The target here is cytokinin riboside 5'-monophosphate phosphoribohydrolase, from the Bacteroidota/Chlorobiota group, and the binder is a 65-residue minibinder. Every structure below, and every verdict on binding, comes from computer prediction and not from a laboratory measurement.

Target sequence: MPHRICVYCAASQRVAARYLQLAEQVGVRLAQAGYELIYGGGDVGLMGALARSVHRHGGRVVGVIPEALQEREGIAYELADALIVTQTLQERKAIMFTRADAFLVLPGGFGTLEEFMEVLTLRQLGYHHKPIVLLNYDGFFDLLLQFFAHLRRQHFVPARWPFTVASALDEAFALLERSLSSSADFSTG
Starting binder sequence: SLPINEDIRLRLRPGRPGAEEDKRFVIAFLRAKRDALYADAIRRGDFAEAREVLIQFREGVQRIQ

The predicted pose of the binder on its target:
């Protein structure tokens, strides 16, 4: 069965071109791997670049977007294979989480961080065992990871991260493939 | 009315593969929501709400097909 990857990323268009290019390359890699994209449903910024790239390379795109955000932040990606429209942000996150087999976190703002923190907390608490890959592209998350190390030194979090870190796109997809293959092996066992 | 089926809609792009799997997924999500709401209404002794939960679920499934 094809795996479904939930990608958390920014809606912003005002970021440096390299982040838009990263989103495009993620879309290429998702399509080449045969993964279905699960994402926030947006047509602008990194979200739009990601979704169009998946489609350009023959992949499948499922978006999840709240009705209110459709009207206010950006136009929903109308060409998505499926668009699931929710009333609340909580339902959006629950549906994205439930459908996904793994998570990939790209550079982003507070919304991206909020999504990342929720899914890693749920994994830490044992609500799921799905892989979470944080793509630390060009050191984007270095300061966050330093703060997480501080939390660990102060004994506010366990010693082992409930996620993995990749420094480059190739490493991120190698981690996804390895993690999803290990889950399949356990399922057959 | 209860928000069981008002909160989730599914828009499918015509001619694309995977539509039946997408429908099954949304219906399964609605069913889980129905079960939780029904159990809570029964626990509170609100049998009118419990009945309404079942009606709203059926209507939501019909919209998804």
């Amino acid at each position: 069965m094809p795996h479904r990857i939930c990608v958390y990323c920014a809606a912003s268009q005002r970021v440096a071109a390299r982040y838009l290019q990263l989103a495009e390359q993620v879309g290429v890699r998702l399509a080449q791997a045969g993964y279905e994209l699960i994402y926030g449903g947006g047509d602008v910024g990194l979200m739009g670049a990601l979704a169009r790239s998946v489609h350009r390379h023959g992949g499948r795109v499922v978006g999840v977007i709240p009705e209110a955000l459709q009207e206010r932040e950006g136009i929903a990606y109308e060409l998505a294979d499926a668009l699931i429209v929710t009333q609340t942000l909580q339902e959006r996150k629950a549906i994205m989480f439930t459908r996904a087999d793994a998570f990939l976190v790209l550079p982003g703002g507070f919304g991206t961080l909020e999504e990342f923190m929720e899914v890693l907390t749920l994994r830490q608490l044992g609500y799921h065992h799905k892989p979470i890959v944080l793509l630390n592209y060009d050191g984007f998350f270095d300061l966050l990871l330093q703060f997480f190390a501080h939390l660990r030194r102060q004994h506010f979090v366990p010693a082992r991260w409930p996620f993995t870190v990749a420094s480059a796109l190739d490493e991120a997809f190698a981690l996804l493939e390895r993690s999803l293959s290990s889950s399949a092996d356990f399922s057959t066992g | 009315s209860l928000p069981i089926n008002e909160d989730i809609r599914l828009r499918l792009r015509p001619g694309r593969p995977g539509a039946e799997e997408d429908k099954r997924f949304v219906i399964a999500f609605l069913r889980a929501k129905r079960d939780a709401l029904y159990a809570d209404a029964i626990r509170r002794g609100d049998f009118a709400e419990a009945r309404e939960v079942l009606i709203q679920f059926r209507e939501g499934v019909q919209r998804i097909q």

How does the starting design sit? One binder strand runs beside a target strand, with backbone hydrogen bonds from R9 to the target's V85, R11 to L83 and R13 to D81. Around it, binder arginines meet target acids: R9 pairs with E67, R11 with E78, and R16 with D81. The binder's first helix lies over a greasier patch, where F25 packs on the target's I84, I95, T98 and R99, and F29 on A94 and I95. On that helix, D22 forms salt bridges with the target's R60 and R99, and K33 with E91. The best design so far serves as the template, and each mutant below is compared with it.

What happens if the template takes D7N/G18R/F25E? The modelled interaction gets much weaker, and the template stays as it is. In the template, D7 bonds through its backbone to the target's Q87, G18 lies near R60, and F25 covers I84 and I95. The mutant's placement is too uncertain to read new contacts. A charged glutamate probably suits that greasy patch poorly, but the three mutations can't be separated.

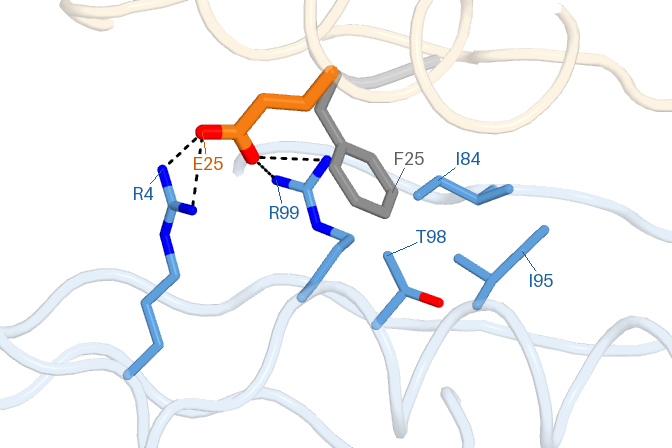
F25E, with the old side chain in gray, the new one in orange and the target's R4, I84, I95, T98 and R99 in blue. Here and below, any dashes link polar atoms that lie close in one sampled model; the text follows the consensus of the predictions, so the two can differ.

Can the binder's loops and helix start accept I8L/R13Q/A19G? The calculation strongly disfavors this mutant, so the template is unchanged. Before the change, I8 packs on the target's I95, and R13 reaches the backbone of L79 while lying against A80 and D81. A19 has only slight contact with R60. No trustworthy pose replaces these. Losing arginine's positive charge beside D81 may contribute, though no single mutation can be blamed.

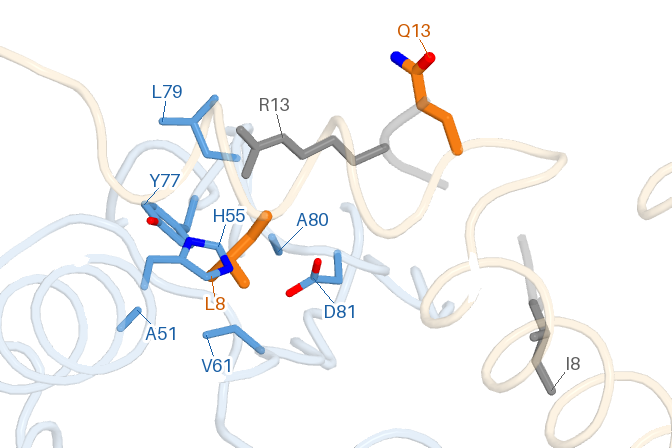
R13Q and I8L, laid onto the earlier design's pose, near the target's A51, H55, V61, Y77, L79, A80 and D81.

Do the greasy positions tolerate L10F/F25M/F29Y? Predicted affinity falls a long way, and the mutant is set aside. L10 only grazes the target's A82, L83 and I84, while F25 and F29 form the main helix packing. The model can't place the mutant reliably, so the fate of that packing is unknown. Methionine lacks phenylalanine's aromatic ring, which may matter at 25, but three mutations arrive together.

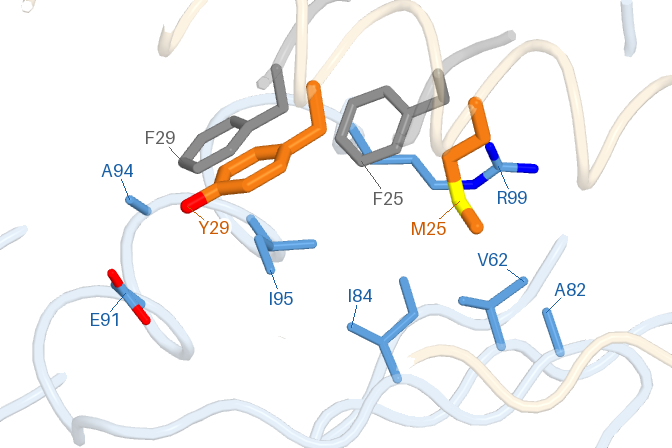
F29Y and F25M, with the target's V62, A82, I84, E91, A94, I95 and R99.

Is lysine welcome at two places along the binder's edge, as D7K/L12K? The modelled interaction gets weaker, by a plain margin, and the template holds. D7 loses its backbone hydrogen bond to the target's Q87, and K7 makes only loose contact around V85 to Q87. L12, which packs on A82, becomes a lysine that hardly meets it. I8 gains packing on E91, evidently not enough to compensate. A charged chain is probably a poor substitute for leucine against alanine, though D7K may share the cost.

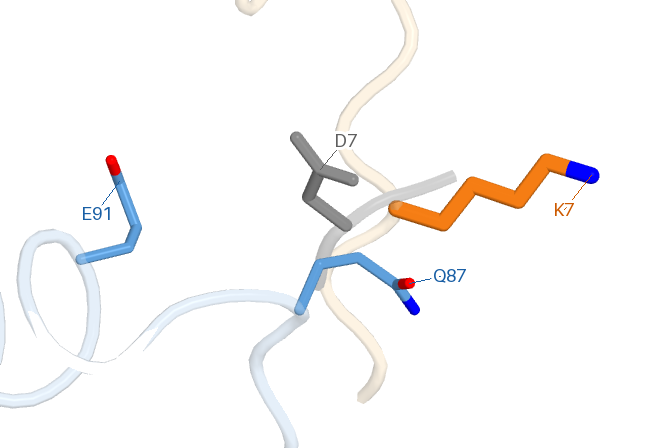
D7K, beside the target's Q87 and E91.

What if the charged groups are altered with R13L/E21A/D22E? The mutant is disfavored by a wide margin, and the template remains. R13 holds the L79 to D81 stretch of the target, D22 pairs with R60 and R99, and E21 sits lightly near R4 and R99. None of these can be followed into the mutant, whose pose is unclear. Leucine can't supply arginine's charge near D81, a possible reason, but D22E and E21A are also present.

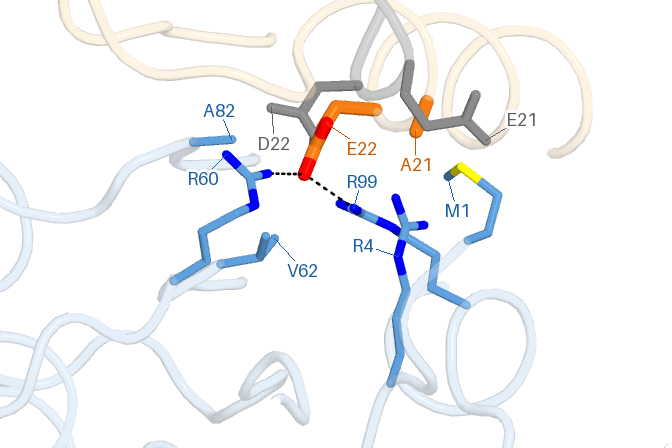
D22E and E21A, near the target's M1, R4, R60, V62, A82 and R99.

Can uncharged side chains do the work in R11Q/F25I/K33Q? Predicted affinity drops heavily, so none of the three is kept. Here the contacts are readable. Q11 keeps the backbone bond to the target's L83 and hydrogen-bonds to Q70 and E78, while R9 also gains a bond to Q70. I25, however, packs only on R4 and R99, losing I84, I95 and T98, and Q33 loses the salt bridge to E91. The smaller, non-aromatic isoleucine plausibly covers less of the patch, but the blame can't be divided.

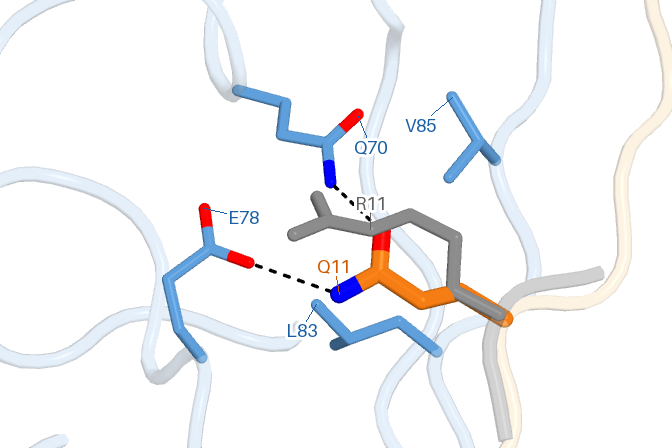
R11Q, with the target's Q70, E78, L83 and V85.

Does R9L/R16K/D22E, which keeps charge at two of its three positions, fare well? No: the modelled interaction becomes far weaker, and the template is retained. R9 pairs with the target's E67, R16 with D81, and D22 with R60 and R99. The mutant has no dependable pose in which to check these pairs. Leucine at 9 can't pair with E67, which may hurt, yet the two like-for-like swaps could also contribute.

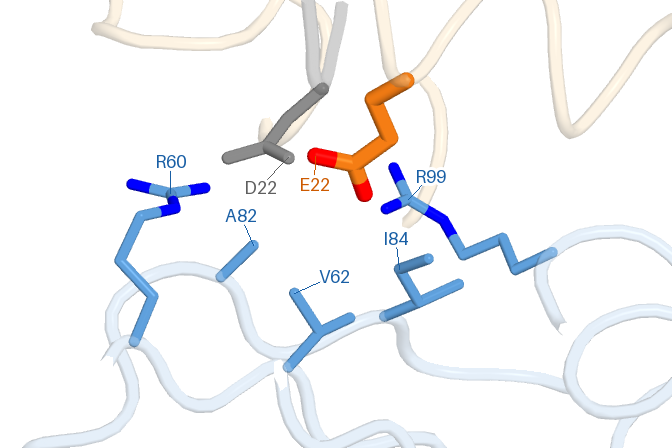
D22E, close to the target's R60, V62, A82, I84 and R99.

What does F29Y do alone? The calculation favors it, and this mutant becomes the new template. F29 packs on the target's A94 and I95. Y29 keeps that packing, adds E91 and T98, and hydrogen-bonds to E91. Nearby, I8 now packs on E91, and E21 on M1. Tyrosine likely helps by keeping the aromatic ring while adding a polar group. It also shows that F29Y need not be the harmful part of the earlier triple mutant.

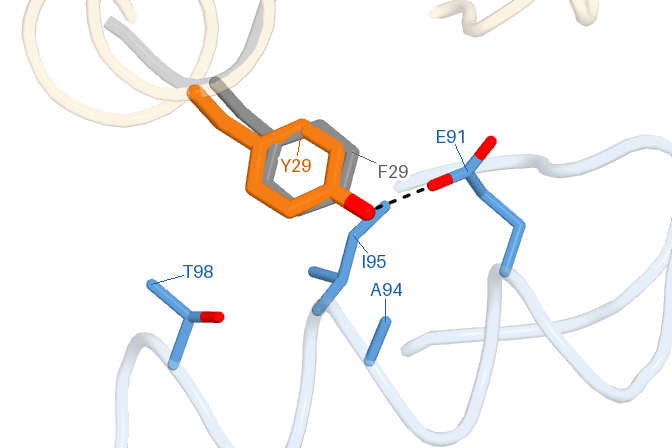
F29Y, with the target's E91, A94, I95 and T98.

Does L2V, near the binder's start, matter? Predicted affinity stays about level, and the template keeps L2. Neither side chain has a lasting contact with the target. The swap exchanges one greasy residue for a slightly smaller one away from the interface, which fits the lack of effect.

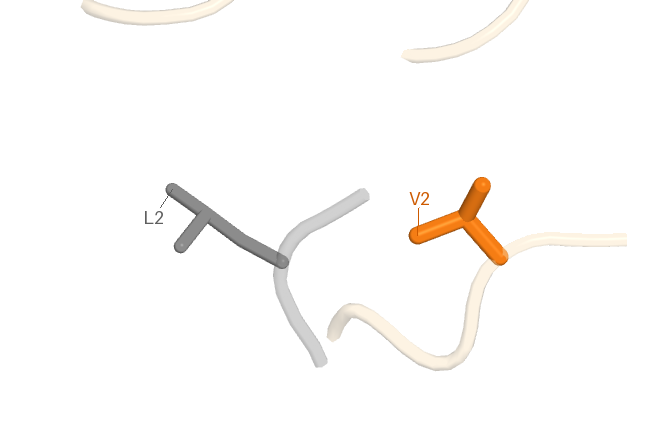
L2V, with the old binder laid onto the new pose and no target residue close enough to draw.

Would a larger ring at 10 work beside a flexible chain at 25, as L10W/F25M? This mutant is strongly disfavored, and the template stands. L10 has slight contact with the target's A82, L83 and I84, whereas F25 packs firmly on I84, I95, T98 and R99. The predicted pose is too doubtful to show what follows. Tryptophan's bulk and the loss of the ring at 25 are both plausible causes, and this pair doesn't separate them.

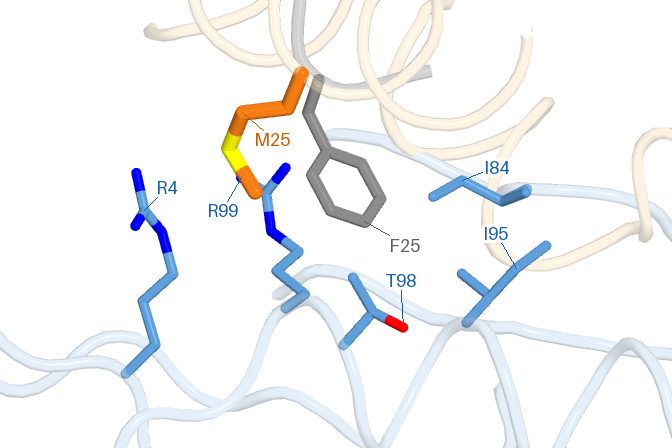
F25M, laid onto the earlier design's pose, near the target's R4, I84, I95, T98 and R99.

Can the charge at 35 be reversed with D35K? The modelled interaction is essentially unchanged, so D35 stays in the template. Neither the aspartate nor the lysine holds any steady contact with the target. With no partner in reach, even a full change of charge probably has little to act on.

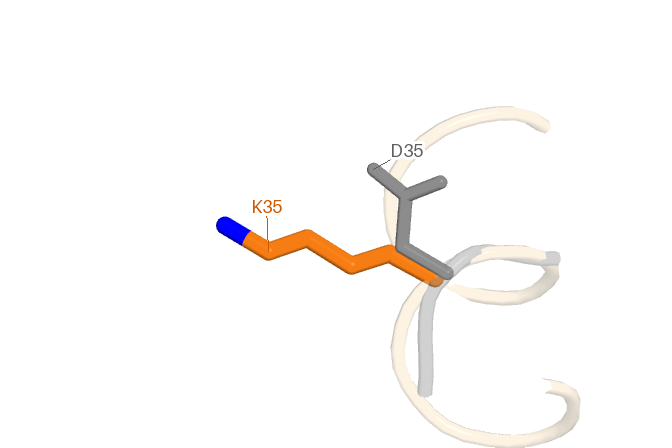
D35K, with no target residue close enough to draw.

What if the ring moves off 29 and onto 10, as L10Y/Y29Q? Predicted affinity falls sharply, and both mutations are dropped. The template's Y29 hydrogen-bonds to the target's E91 and packs on A94, I95 and T98, while L10 only skims the strand. The mutant finds no settled pose. Glutamine is polar but has no aromatic ring, so it may cover the greasy residues less well, with L10Y as another possible cause.

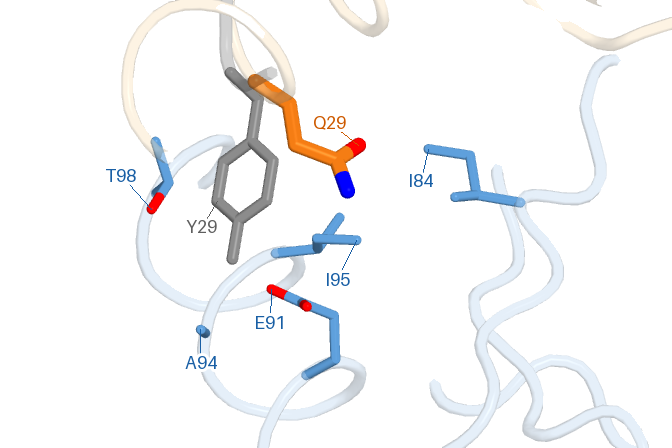
Y29Q, laid onto the earlier design's pose, with the target's I84, E91, A94, I95 and T98.

Can positions that don't touch the target still count, as in A28E/R34F/Q65L? The modelled interaction gets stronger, and all three mutations enter the template. None of these residues, old or new, has a steady target contact. The one gain is elsewhere, where R11 now packs on the target's V85. That hardly explains the result, and the three mutations can't be ranked.

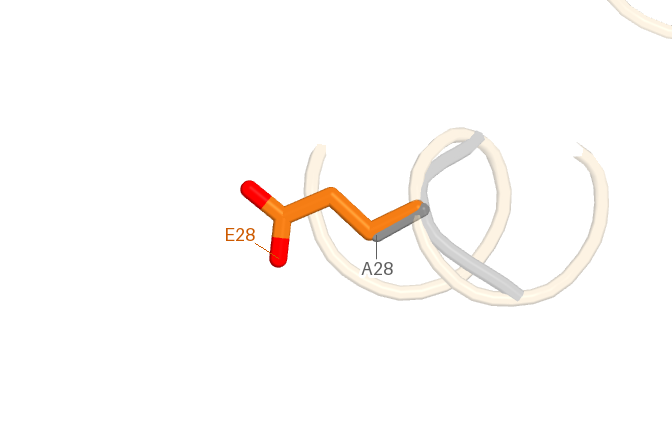
A28E, with no target residue close enough to draw.

How does the template respond to E6F/A39S? It is favored by the calculation, and the pair is carried forward. E6 sits close to the target's E91, where two negative charges should repel; F6 has no steady contact. Removing that clash of charge may help. A39S touches nothing on the target, but its share is untested. Not every shift is a gain: D7 now lies near E67, another like charge, and R9 loses a hydrogen bond to Q70.

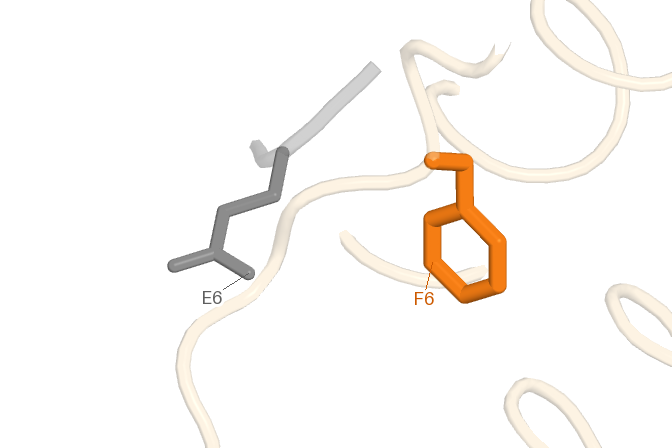
E6F, with the old binder laid onto the new pose and no target residue close enough to draw.

Must position 11 be positive, or will R11D do? Predicted affinity is about the same, and the template keeps R11. The salt bridge to the target's E78 disappears, but D11 hydrogen-bonds to Q70 and keeps the backbone bond to L83. R9 regains its bond to Q70, D7 is no longer close to E67, and D22 loses its packing on A82. These gains and losses may roughly cancel.

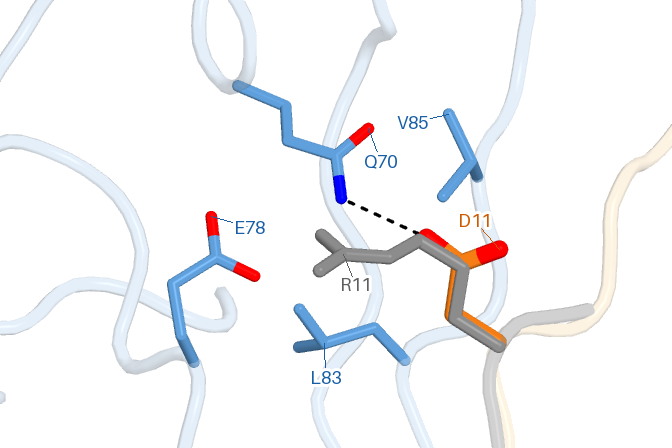
R11D, with the target's Q70, E78, L83 and V85.

Finally, what does F25D/Y29F do to the helix face? The modelled interaction gets plainly weaker, and the template is kept. D25 forms salt bridges with the target's R4 and R99 but gives up the packing on I84, I95 and T98. F29 still packs on A94 and I95, without the hydrogen bond to E91. New contacts from N5, I8 and R16 don't rescue it. Charge pairing probably can't replace the lost greasy contact, though the loss of tyrosine's polar group may add to the cost.

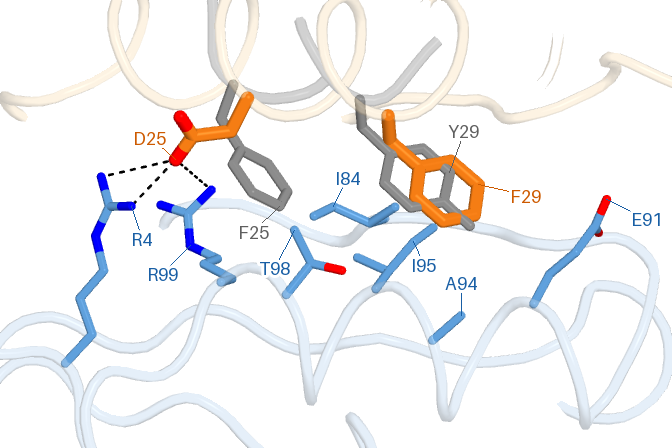
Y29F and F25D, with the target's R4, I84, E91, A94, I95, T98 and R99.

The overall best is therefore the E6F/A39S mutant, which also carries F29Y and A28E/R34F/Q65L. Its predicted affinity is far above that of the starting design.

Final binder sequence: SLPINFDIRLRLRPGRPGAEEDKRFVIEYLRAKFDALYSDAIRRGDFAEAREVLIQFREGVQRIL

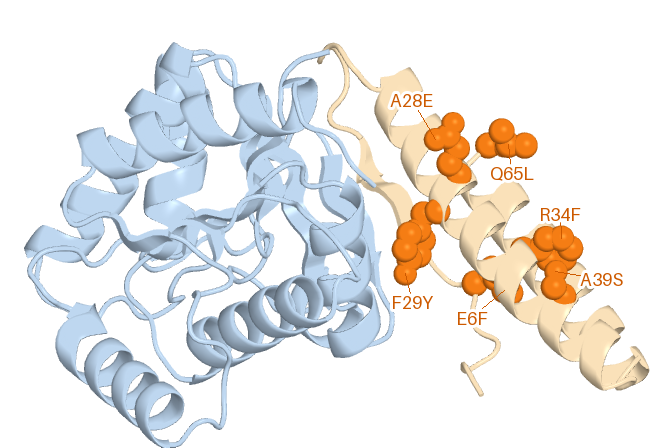
The whole final complex, target in pale blue and binder in pale orange, with the side chains that differ from the start as orange spheres.

What does this target want from a binder? The predictions favor an aromatic helix face. At 29, tyrosine is the clearest lesson, since F29Y helps alone by packing on the target's A94 and I95 while bonding to E91. At 25, phenylalanine over I84, I95 and T98 looks best: acids, methionine and isoleucine all appear in weaker mutants, though always with other mutations.

Along the strand, the backbone pairing with V85, L83 and D81 is worth preserving. A greasy L12 suits A82, and L10 is best left alone, since larger rings there occur only in failing combinations. Positive R13 and R16 suit the stretch around D81, and negative D22 suits R60 and R99; their replacements fare badly, but never in isolation. K33 matches E91, with the same doubt. The charge at 11 is less critical, because R11D alone changes little.

Avoid placing an acid near E91, as the E6F/A39S result suggests, and avoid trading greasy packing for charge. Positions 2 and 35 tolerate the single changes tried. Residues away from the interface can still matter, as A28E/R34F/Q65L shows, even when the contacts don't say why.